# Designing a Minibinder Against a DUF2393 Domain Protein, Change by Change

The target is a DUF2393 domain-containing protein from a Calditrichota bacterium, and the binder is a 93-residue minibinder.

Target sequence: MLKQMVLFVATFFLLNSSGCGENSVTGSADVRLIKNIEFTITDKINRGNELYVKGIVKNKNKSTVRPLWYVEGDFYSDNSFTLKLGGDNTSINYSLAKNETTIFELRFSSSKYNESDYPNFAVKNLRAFHEE

Starting binder sequence: SEEEDRLIEEKSGYTYEELAERFIRGILEEAGEADEADVRELLEILMALRNGTYTTEHTREFDEVAEKYGFDAFDFLQYLRSEFDRELERILQ

In silico complex, binder last:
Amino acid sequence: MLKQMVLFVATFFLLNSSGCGENSVTGSADVRLIKNIEFTITDKINRGNELYVKGIVKNKNKSTVRPLWYVEGDFYSDNSFTLKLGGDNTSINYSLAKNETTIFELRFSSSKYNESDYPNFAVKNLRAFHEE
Amino acid sequence: SEEEDRLIEEKSGYTYEELAERFIRGILEEAGEADEADVRELLEILMALRNGTYTTEHTREFDEVAEKYGFDAFDFLQYLRSEFDRELERILQ
Repeated sequence: MLKQMVLFVATFFLLNSSGCGENSVTGSADVRLIKNIEFTITDKINRGNELYVKGIVKNKNKSTVRPLWYVEGDFYSDNSFTLKLGGDNTSINYSLAKNETTIFELRFSSSKYNESDYPNFAVKNLRAFHEE
Repeated sequence: SEEEDRLIEEKSGYTYEELAERFIRGILEEAGEADEADVRELLEILMALRNGTYTTEHTREFDEVAEKYGFDAFDFLQYLRSEFDRELERILQ
């Protein structure tokens, strides 16, 4: 039973990868923006080795957002957006119907910046998109 | 949509909420022992997400249930939602 739970979680985790910290060339070059998506950040946490954001995304369109779709955002050093640290995106592999909400998360880690230096980091330019 | 919900009920004999409850219970049973309080809580949260009434309190509750069953919360939500979507598509075929 415990081994089955571990295998299940491991298999699930391996199937749901994201491009955190990687070059998202395809995501940035060929995207179709999804308009009328409302974002609310609910948590910002500096974990020391990564910057973490969690929030709620709402579909304000009359049509369903179909998988595979993505949420992206830009991490900044502070609430005045003094230094852009980098971007991240996360894929969502299920539909979001009209007026439905779901949870999104974004993460940032880098060999260039020491995340612990940015206790008051900020995120802006939150967007949803499909890959072309 | 309301139309898809009606068709789901017509084809399956269950409402959307009833199907979600059965599906959640099945997933928790595969992960271990399905605690009925956890089934109810996950169902409430899923319906709140669907209806746009989700709150930060729901996030805390969801994270607690996911942790109890050994899951990363976001990955668990992805799995739960994607697999339920697949089930609904199968019913609507």

Every structure and every outcome described here is computed, not measured in a laboratory.

## Round 1: p.Arg81His

The change p.Arg81His ranks far worse than the baseline, so the starting design stays in place. Binder residue 81 sits on helix 5. As arginine, it lies against the target's Tyr94, hydrogen-bonds to the backbone of Ser95 and forms a salt bridge with Glu100. Histidine keeps the Tyr94 contact and hydrogen-bonds to Glu100, but the salt bridge and the Ser95 bond are gone. Nearby, the binder's Arg50 also loses its contact with Glu100. These losses point in the right direction, but they don't fully explain so large a drop.

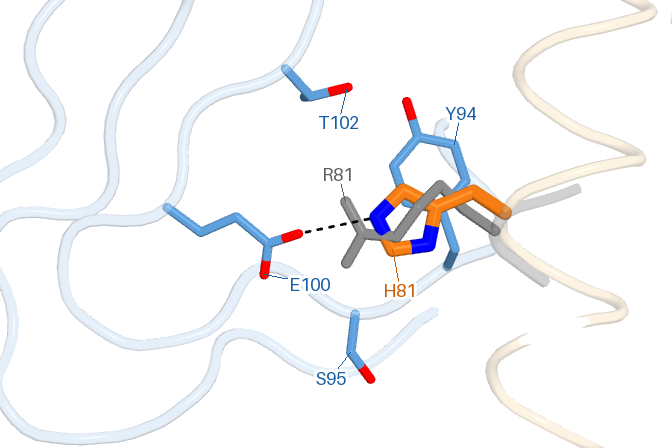
Close-up of p.Arg81His, with the old side chain in gray, the new one in orange and the target's Tyr94, Ser95, Glu100 and Thr102 in blue. Here and below, any dashes link polar atoms that lie close in one sampled model; the text follows the consensus of the predictions, so the two can differ.

## Round 2: p.Asp63Glu

With p.Asp63Glu, the design ranks about level with the baseline, and the change is not carried forward. Residue 63 is on helix 4 of the binder, where aspartate forms a salt bridge with the target's Lys54. Glutamate forms the same salt bridge. The likely reason for the tie is that both side chains carry a negative charge, which is what a lysine partner calls for. Two small contacts appear elsewhere, from the binder's Asp75 to Phe13 and from its Tyr79 to Val9, without altering the ranking.

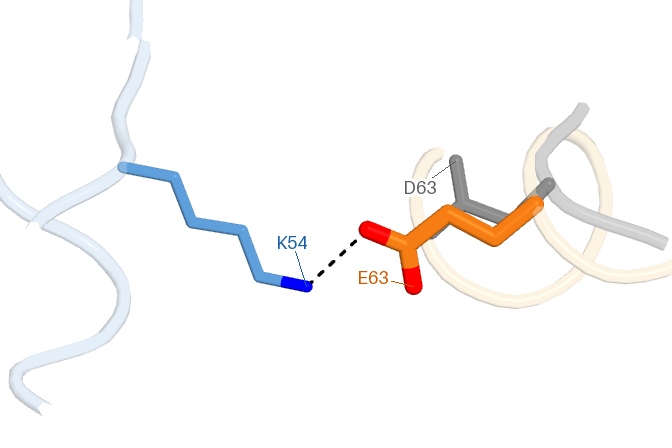
Close-up of p.Asp63Glu beside the target's Lys54.

## Round 3: p.Gly26Glu + p.Glu30Gln

Together, p.Gly26Glu + p.Glu30Gln leave the ranking about where it was, and the baseline is unchanged. Both positions are on helix 2 of the binder. Neither the original residues nor their replacements hold a lasting contact with the target in the model. That fits the flat result: a change in charge matters less where there is no partner to feel it.

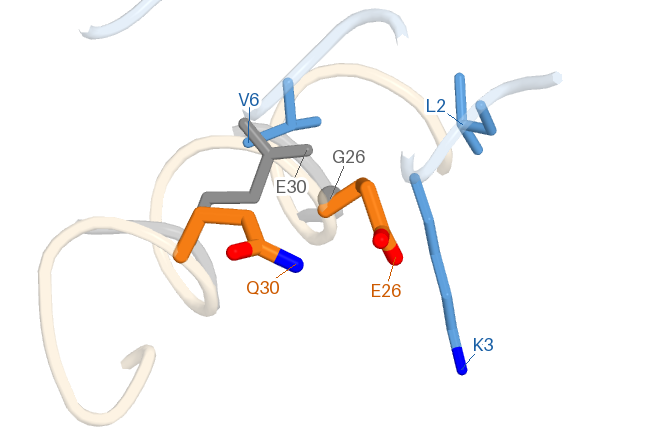
Close-up of p.Gly26Glu + p.Glu30Gln near the target's Leu2, Lys3 and Val6, with the old binder laid onto the new pose.

## Round 4: p.Leu49Tyr + p.Phe71Tyr

The pair p.Leu49Tyr + p.Phe71Tyr ranks worse, so the baseline still has Leu49 and Phe71. Residue 49 is on helix 3, where its backbone hydrogen-bonds with the target's Thr101 while the leucine side chain rests against Thr101 and Thr102. Tyrosine keeps the backbone bonds, but its side chain contacts Ile103 instead. In the loop at 71, phenylalanine's contact with Val9 gives way to a glancing touch on Leu2 and Val6. The whole pose shifts as well, so the cost can't be assigned to either change.

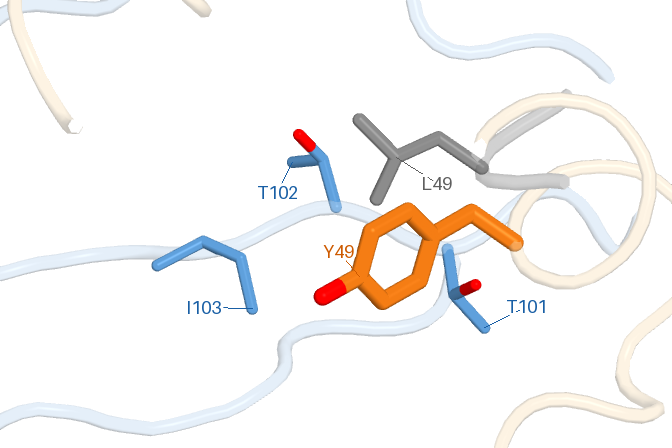
Close-up of p.Leu49Tyr near the target's Thr101, Thr102 and Ile103.

## Round 5: p.Leu49Met

On its own, p.Leu49Met ranks better than the baseline and is carried forward. The backbone hydrogen bonds between residue 49 and the target's Thr101 remain. Methionine also keeps leucine's contacts with Thr101 and Thr102, and adds one with Ile103. A reasonable inference is that a longer nonpolar side chain covers more of this strand without giving anything up. Elsewhere, the binder's Asp85 gains a hydrogen bond to Ser95, while Arg50 loses its contact with Glu100.

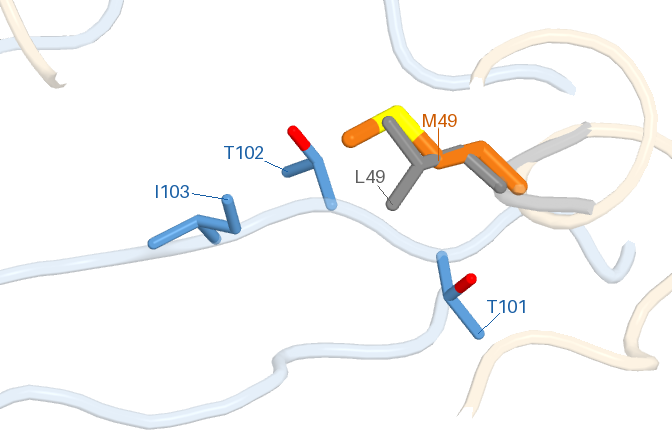
Close-up of p.Leu49Met near the target's Thr101, Thr102 and Ile103.

## Round 6: p.Phe76His

Tried on the Met49 design, p.Phe76His ranks worse and is dropped. Phe76, on helix 5 of the binder, only grazes the target's Phe13, and histidine doesn't reach the target at all. Other contacts fade too: Met49 no longer touches Thr102 or Ile103, and the binder's Glu4 loses a salt bridge with the target's Arg66. The direct contact was slight, so the damage may come mostly through these neighbors, though the contacts don't show why they let go.

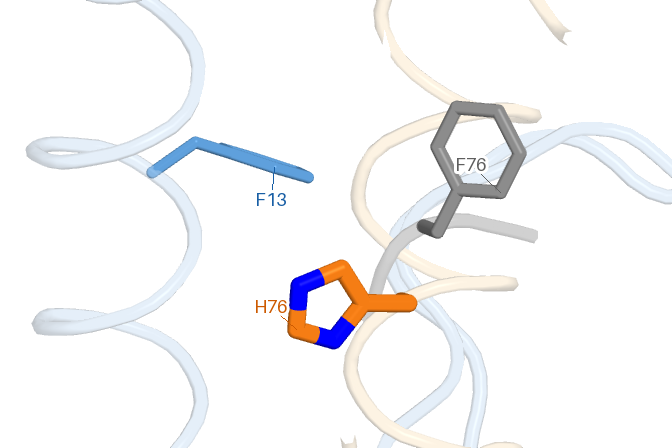
Close-up of p.Phe76His near the target's Phe13.

## Round 7: p.Gln78Val

The change p.Gln78Val ranks worse, and the baseline keeps its glutamine. From helix 5, the Gln78 side chain hydrogen-bonds to the backbone of the target's Ser91 and Asn93, and also lies against Asn93 and Tyr94. Valine has a nonpolar side chain that can't make those hydrogen bonds, and it only brushes Asn93 and Tyr94. Their loss is a plausible part of the cost. The binder's Arg81 also moves its hydrogen bonding from Ser95 to Thr101 and Thr102.

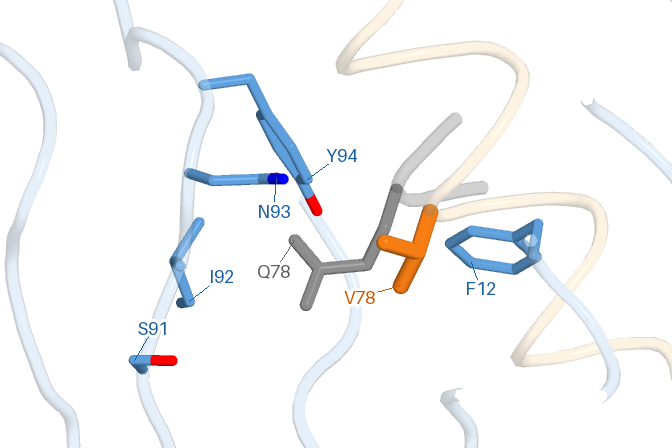
Close-up of p.Gln78Val near the target's Phe12, Ser91, Ile92, Asn93 and Tyr94.

## Round 8: p.Tyr54Leu + p.Asp85Glu

The combination p.Tyr54Leu + p.Asp85Glu ranks better, and both changes join Met49 in the baseline. Residue 54 is in a binder loop. There, tyrosine touches the target's Ile56 and Ile103, while leucine touches Ile56, Thr101 and Thr102. On helix 5, glutamate at 85 keeps aspartate's hydrogen bonds to Ser95 and its backbone, trading contact with Tyr94 for contact with Ser95 itself. The binder's Thr59 also gains contacts with Ile56 and Ile103. Because the two changes arrive together, neither can be credited alone.

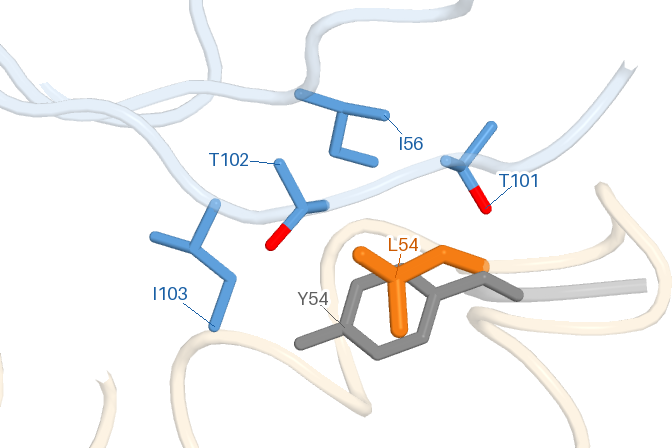
Close-up of p.Tyr54Leu near the target's Ile56, Thr101, Thr102 and Ile103.

## Round 9: p.Ala31Leu

Here p.Ala31Leu makes no clear difference to the ranking, and Ala31 stays. This helix 2 position has no lasting contact with the target as alanine. The larger leucine reaches just far enough to skim the target's Leu2. A touch that light would be expected to add little.

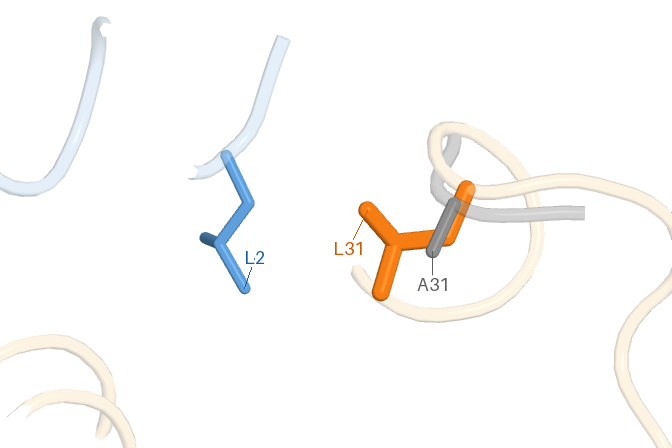
Close-up of p.Ala31Leu near the target's Leu2, with the old binder laid onto the new pose.

## Round 10: p.Ile27Val + p.Tyr79Leu

The pair p.Ile27Val + p.Tyr79Leu ranks about even with the baseline and is not adopted. Ile27, on helix 2 of the binder, has a faint contact with the target's Met5 that the smaller valine loses. Tyr79, on helix 5, rests against the target's Phe8, and leucine gives that up. The tie suggests that these contacts with the target's helix count for little in the prediction, although opposing effects from the two changes could also cancel.

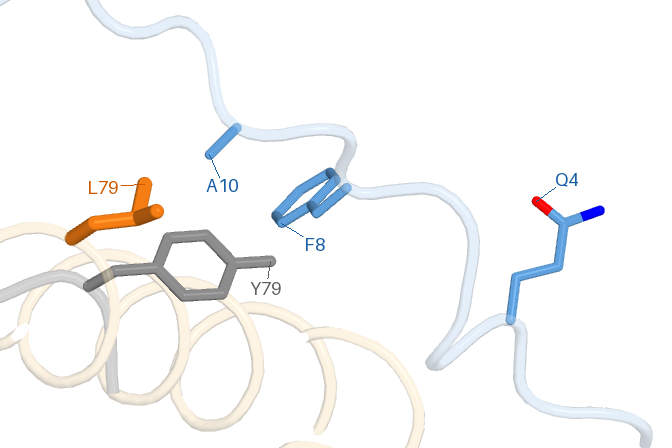
Close-up of p.Tyr79Leu near the target's Gln4, Phe8 and Ala10.

## Round 11: p.Glu30Tyr + p.Phe71Ile

With p.Glu30Tyr + p.Phe71Ile, the ranking again hardly moves, and the baseline stands. In the current design, Glu30 on helix 2 lies against the target's Met5; tyrosine contacts Val6 instead. In the loop, Phe71 has only a passing contact with Phe8, and isoleucine has none that lasts. One modest contact is exchanged for another and a faint one disappears, which is in keeping with a level result.

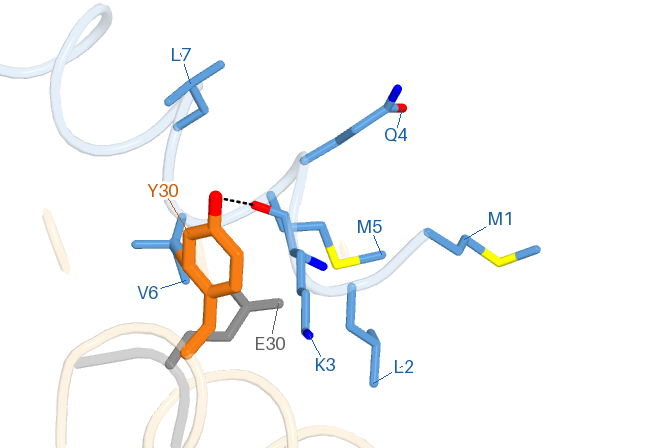
Close-up of p.Glu30Tyr near the target's Met1, Leu2, Lys3, Gln4, Met5, Val6 and Leu7.

## Round 12: p.Arg81Ile

This time p.Arg81Ile ranks about the same as the baseline, which keeps its arginine. Isoleucine still lies against the target's Tyr94 but, being uncharged and nonpolar, loses both the salt bridge with Glu100 and the hydrogen bond to the Ser95 backbone. Histidine lost the same two interactions in round 1 and fell far behind. Those losses therefore can't by themselves account for the earlier drop. The baseline has also changed since then, and the contacts don't settle which difference matters.

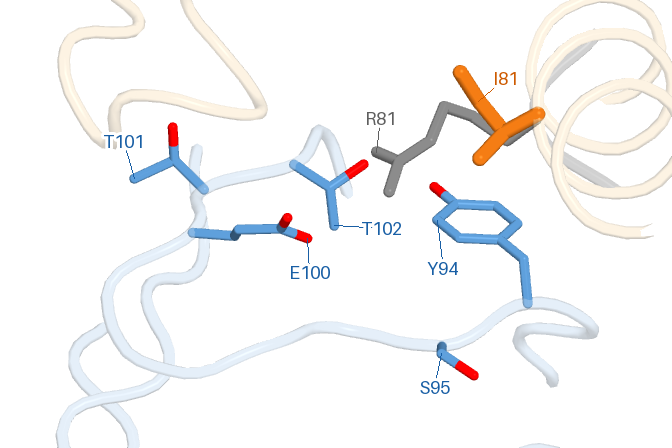
Close-up of p.Arg81Ile near the target's Tyr94, Ser95, Glu100, Thr101 and Thr102.

## Round 13: p.Leu54Glu + p.Phe74Glu

The double change p.Leu54Glu + p.Phe74Glu ranks far worse, and the baseline is kept. Leu54 sits against the target's Ile56, Thr101 and Thr102, while Phe74, on helix 5, covers Thr90, Phe104 and Glu105. With glutamate at both positions, the model no longer places the binder with confidence, so no new contacts can be read. A likely reason is that two nonpolar contacts are replaced by negative charge, one of them close to the target's own Glu105. The share due to each change is unknown.

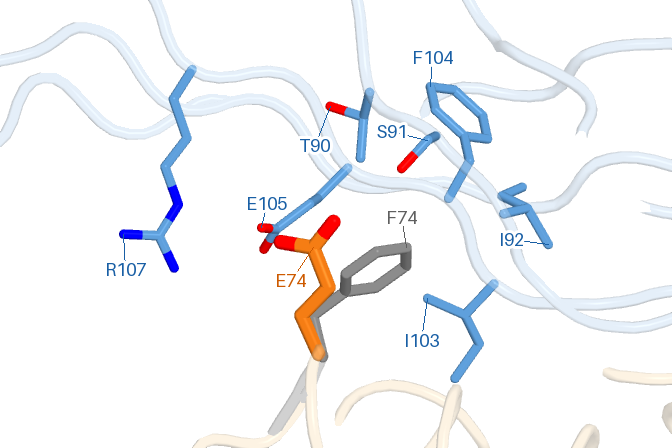
Close-up of p.Phe74Glu near the target's Thr90, Ser91, Ile92, Ile103, Phe104, Glu105 and Arg107, with the variant laid onto the earlier design's pose.

## Round 14: p.Gln78Val + p.Ser82Leu

In combination, p.Gln78Val + p.Ser82Leu rank about level with the baseline, and neither is taken up. Valine at 78 again loses the hydrogen bonds to the backbone of the target's Ser91 and Asn93. Leucine at 82, one turn along helix 5, touches Asn93 just as serine does. Arg81 gains a hydrogen bond to Thr102. Valine at 78 ranked worse in round 7, but that was on an earlier baseline, so its cost seems to depend on the surrounding design.

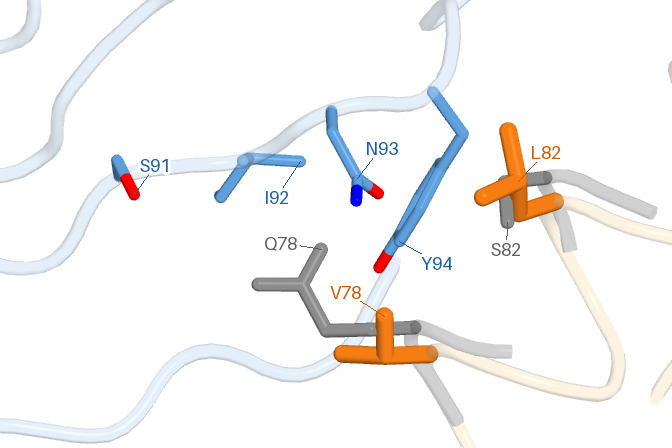
Close-up of p.Gln78Val + p.Ser82Leu near the target's Ser91, Ile92, Asn93 and Tyr94.

## Round 15: p.Leu54Lys + p.Glu85Ala

The pair p.Leu54Lys + p.Glu85Ala ranks worse and is set aside. Lysine at 54 leaves the target's Ile56, Thr101 and Thr102, and instead forms a salt bridge with Glu38 and a hydrogen bond to Thr40. Alanine at 85 is too short to replace glutamate's hydrogen bonds to Ser95 and its backbone. The new polar contacts evidently don't make up for what is lost, but the pair doesn't reveal which loss weighs more.

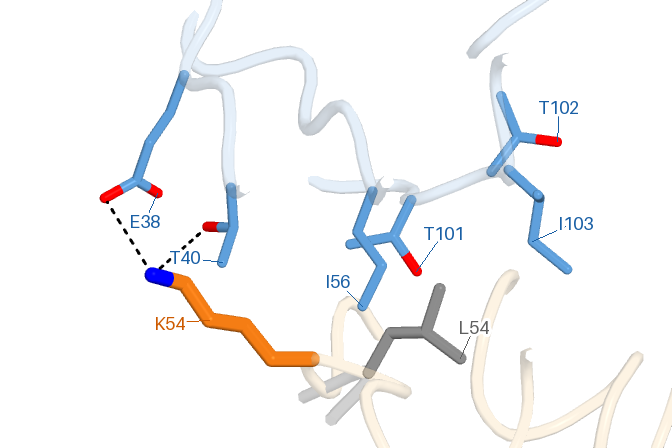
Close-up of p.Leu54Lys near the target's Glu38, Thr40, Ile56, Thr101, Thr102 and Ile103.

## Round 16: p.Glu30Ile + p.Arg50Asn

Adding p.Glu30Ile + p.Arg50Asn gives no clear shift in rank, and the baseline remains as it was. Isoleucine at 30 touches the target's Leu2 as well as Met5, a natural match between nonpolar side chains. On helix 3, asparagine at 50 has the same marginal contact with Glu100 that arginine had. The extra contact with Leu2 doesn't translate into a better ranking.

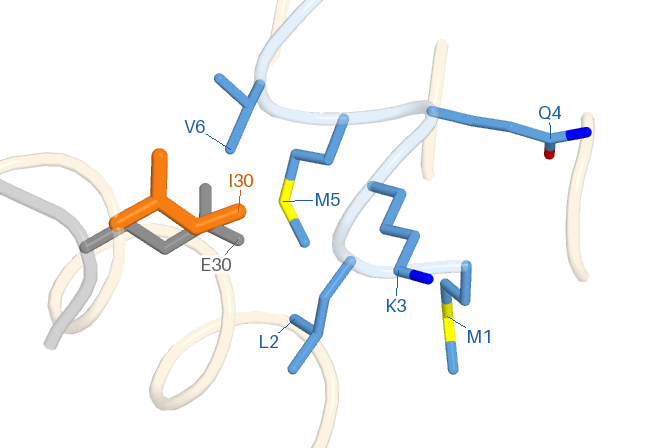
Close-up of p.Glu30Ile near the target's Met1, Leu2, Lys3, Gln4, Met5 and Val6.

## Round 17: p.Ser82Leu

Alone, p.Ser82Leu is also about equal to the baseline, and Ser82 stays. Serine and leucine both rest against the target's Asn93, and Arg81 again picks up a hydrogen bond to Thr102. The contact is preserved despite the change in size and polarity, which is consistent with the tie.

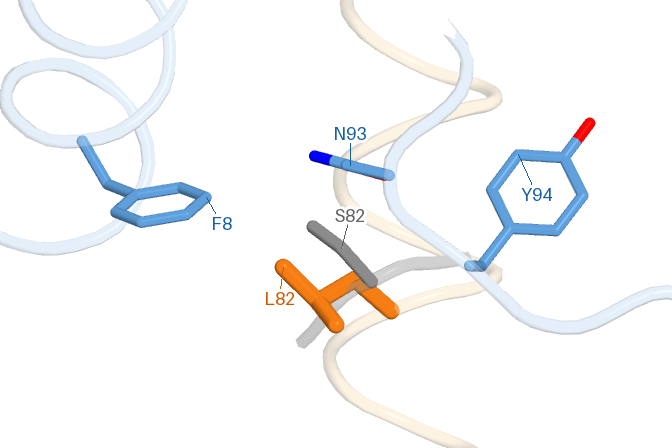
Close-up of p.Ser82Leu near the target's Phe8, Asn93 and Tyr94.

## Round 18: p.Thr59Ile + p.Arg60Lys

The changes p.Thr59Ile + p.Arg60Lys rank about the same as the baseline and are not kept. On helix 4, isoleucine at 59 spreads over the target's Lys54, Gly55, Ile56 and Ile103, though the residue's backbone hydrogen bond to Lys54 is lost. Lysine at 60 gives up arginine's salt bridge with Asp43 and its hydrogen bond to the Thr42 backbone. Wider nonpolar contact may be offsetting the lost polar ones, but the pair can't confirm that.

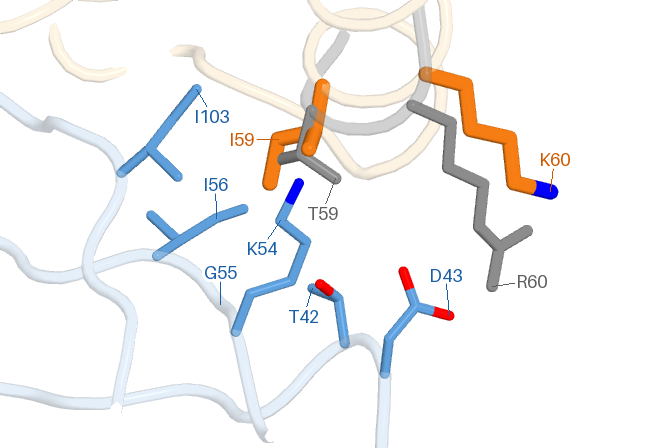
Close-up of p.Thr59Ile + p.Arg60Lys near the target's Thr42, Asp43, Lys54, Gly55, Ile56 and Ile103.

## The best design

The best design carries three changes from the start: p.Leu49Met + p.Tyr54Leu + p.Asp85Glu. It ranks far better than the starting design, and its interface is predicted with confidence.

Final binder sequence: SEEEDRLIEEKSGYTYEELAERFIRGILEEAGEADEADVRELLEILMAMRNGTLTTEHTREFDEVAEKYGFDAFDFLQYLRSEFERELERILQ

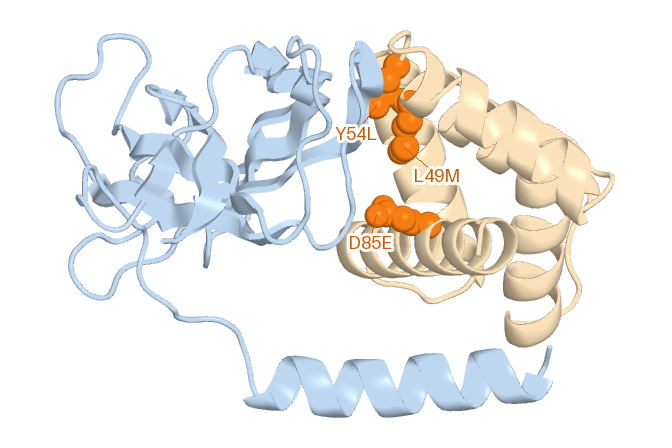
The whole final complex, with the target in pale blue, the binder in pale orange and the side chains that differ from the start as orange spheres.

## What this target wants from a binder

The predictions favor a nonpolar center against the target's strands, with polar and charged contacts around it. At 49, methionine is the clearest gain, since it was tested alone; tyrosine fared worse, but only alongside a second change. At 54, leucine appears in a winning pair, while lysine and glutamate appear in losing ones, so a nonpolar side chain looks best near Ile56, Thr101 and Thr102. Phenylalanine at 74 is worth keeping beside Phe104, and negative charge there is best avoided, though that evidence also comes from a pair.

Around the edge, position 63 suits an acidic residue facing Lys54. Glutamate at 85 is favored for its hydrogen bonds to Ser95, again on paired evidence. Glutamine at 78 is the safer choice, although valine's penalty did not recur in the later design. At 81, histidine is the change to avoid; isoleucine was tolerated later, so the arginine salt bridge does not look essential. Phe76 is also best left alone, despite its slight contact with the target.

The binder's helix 2, along with positions 59, 60, 79 and 82, accepted the changes tried without a clear gain or loss. These positions offer room to vary the sequence, but the predictions give little reason to expect stronger binding from them. Whether any of these designs really binds remains unknown.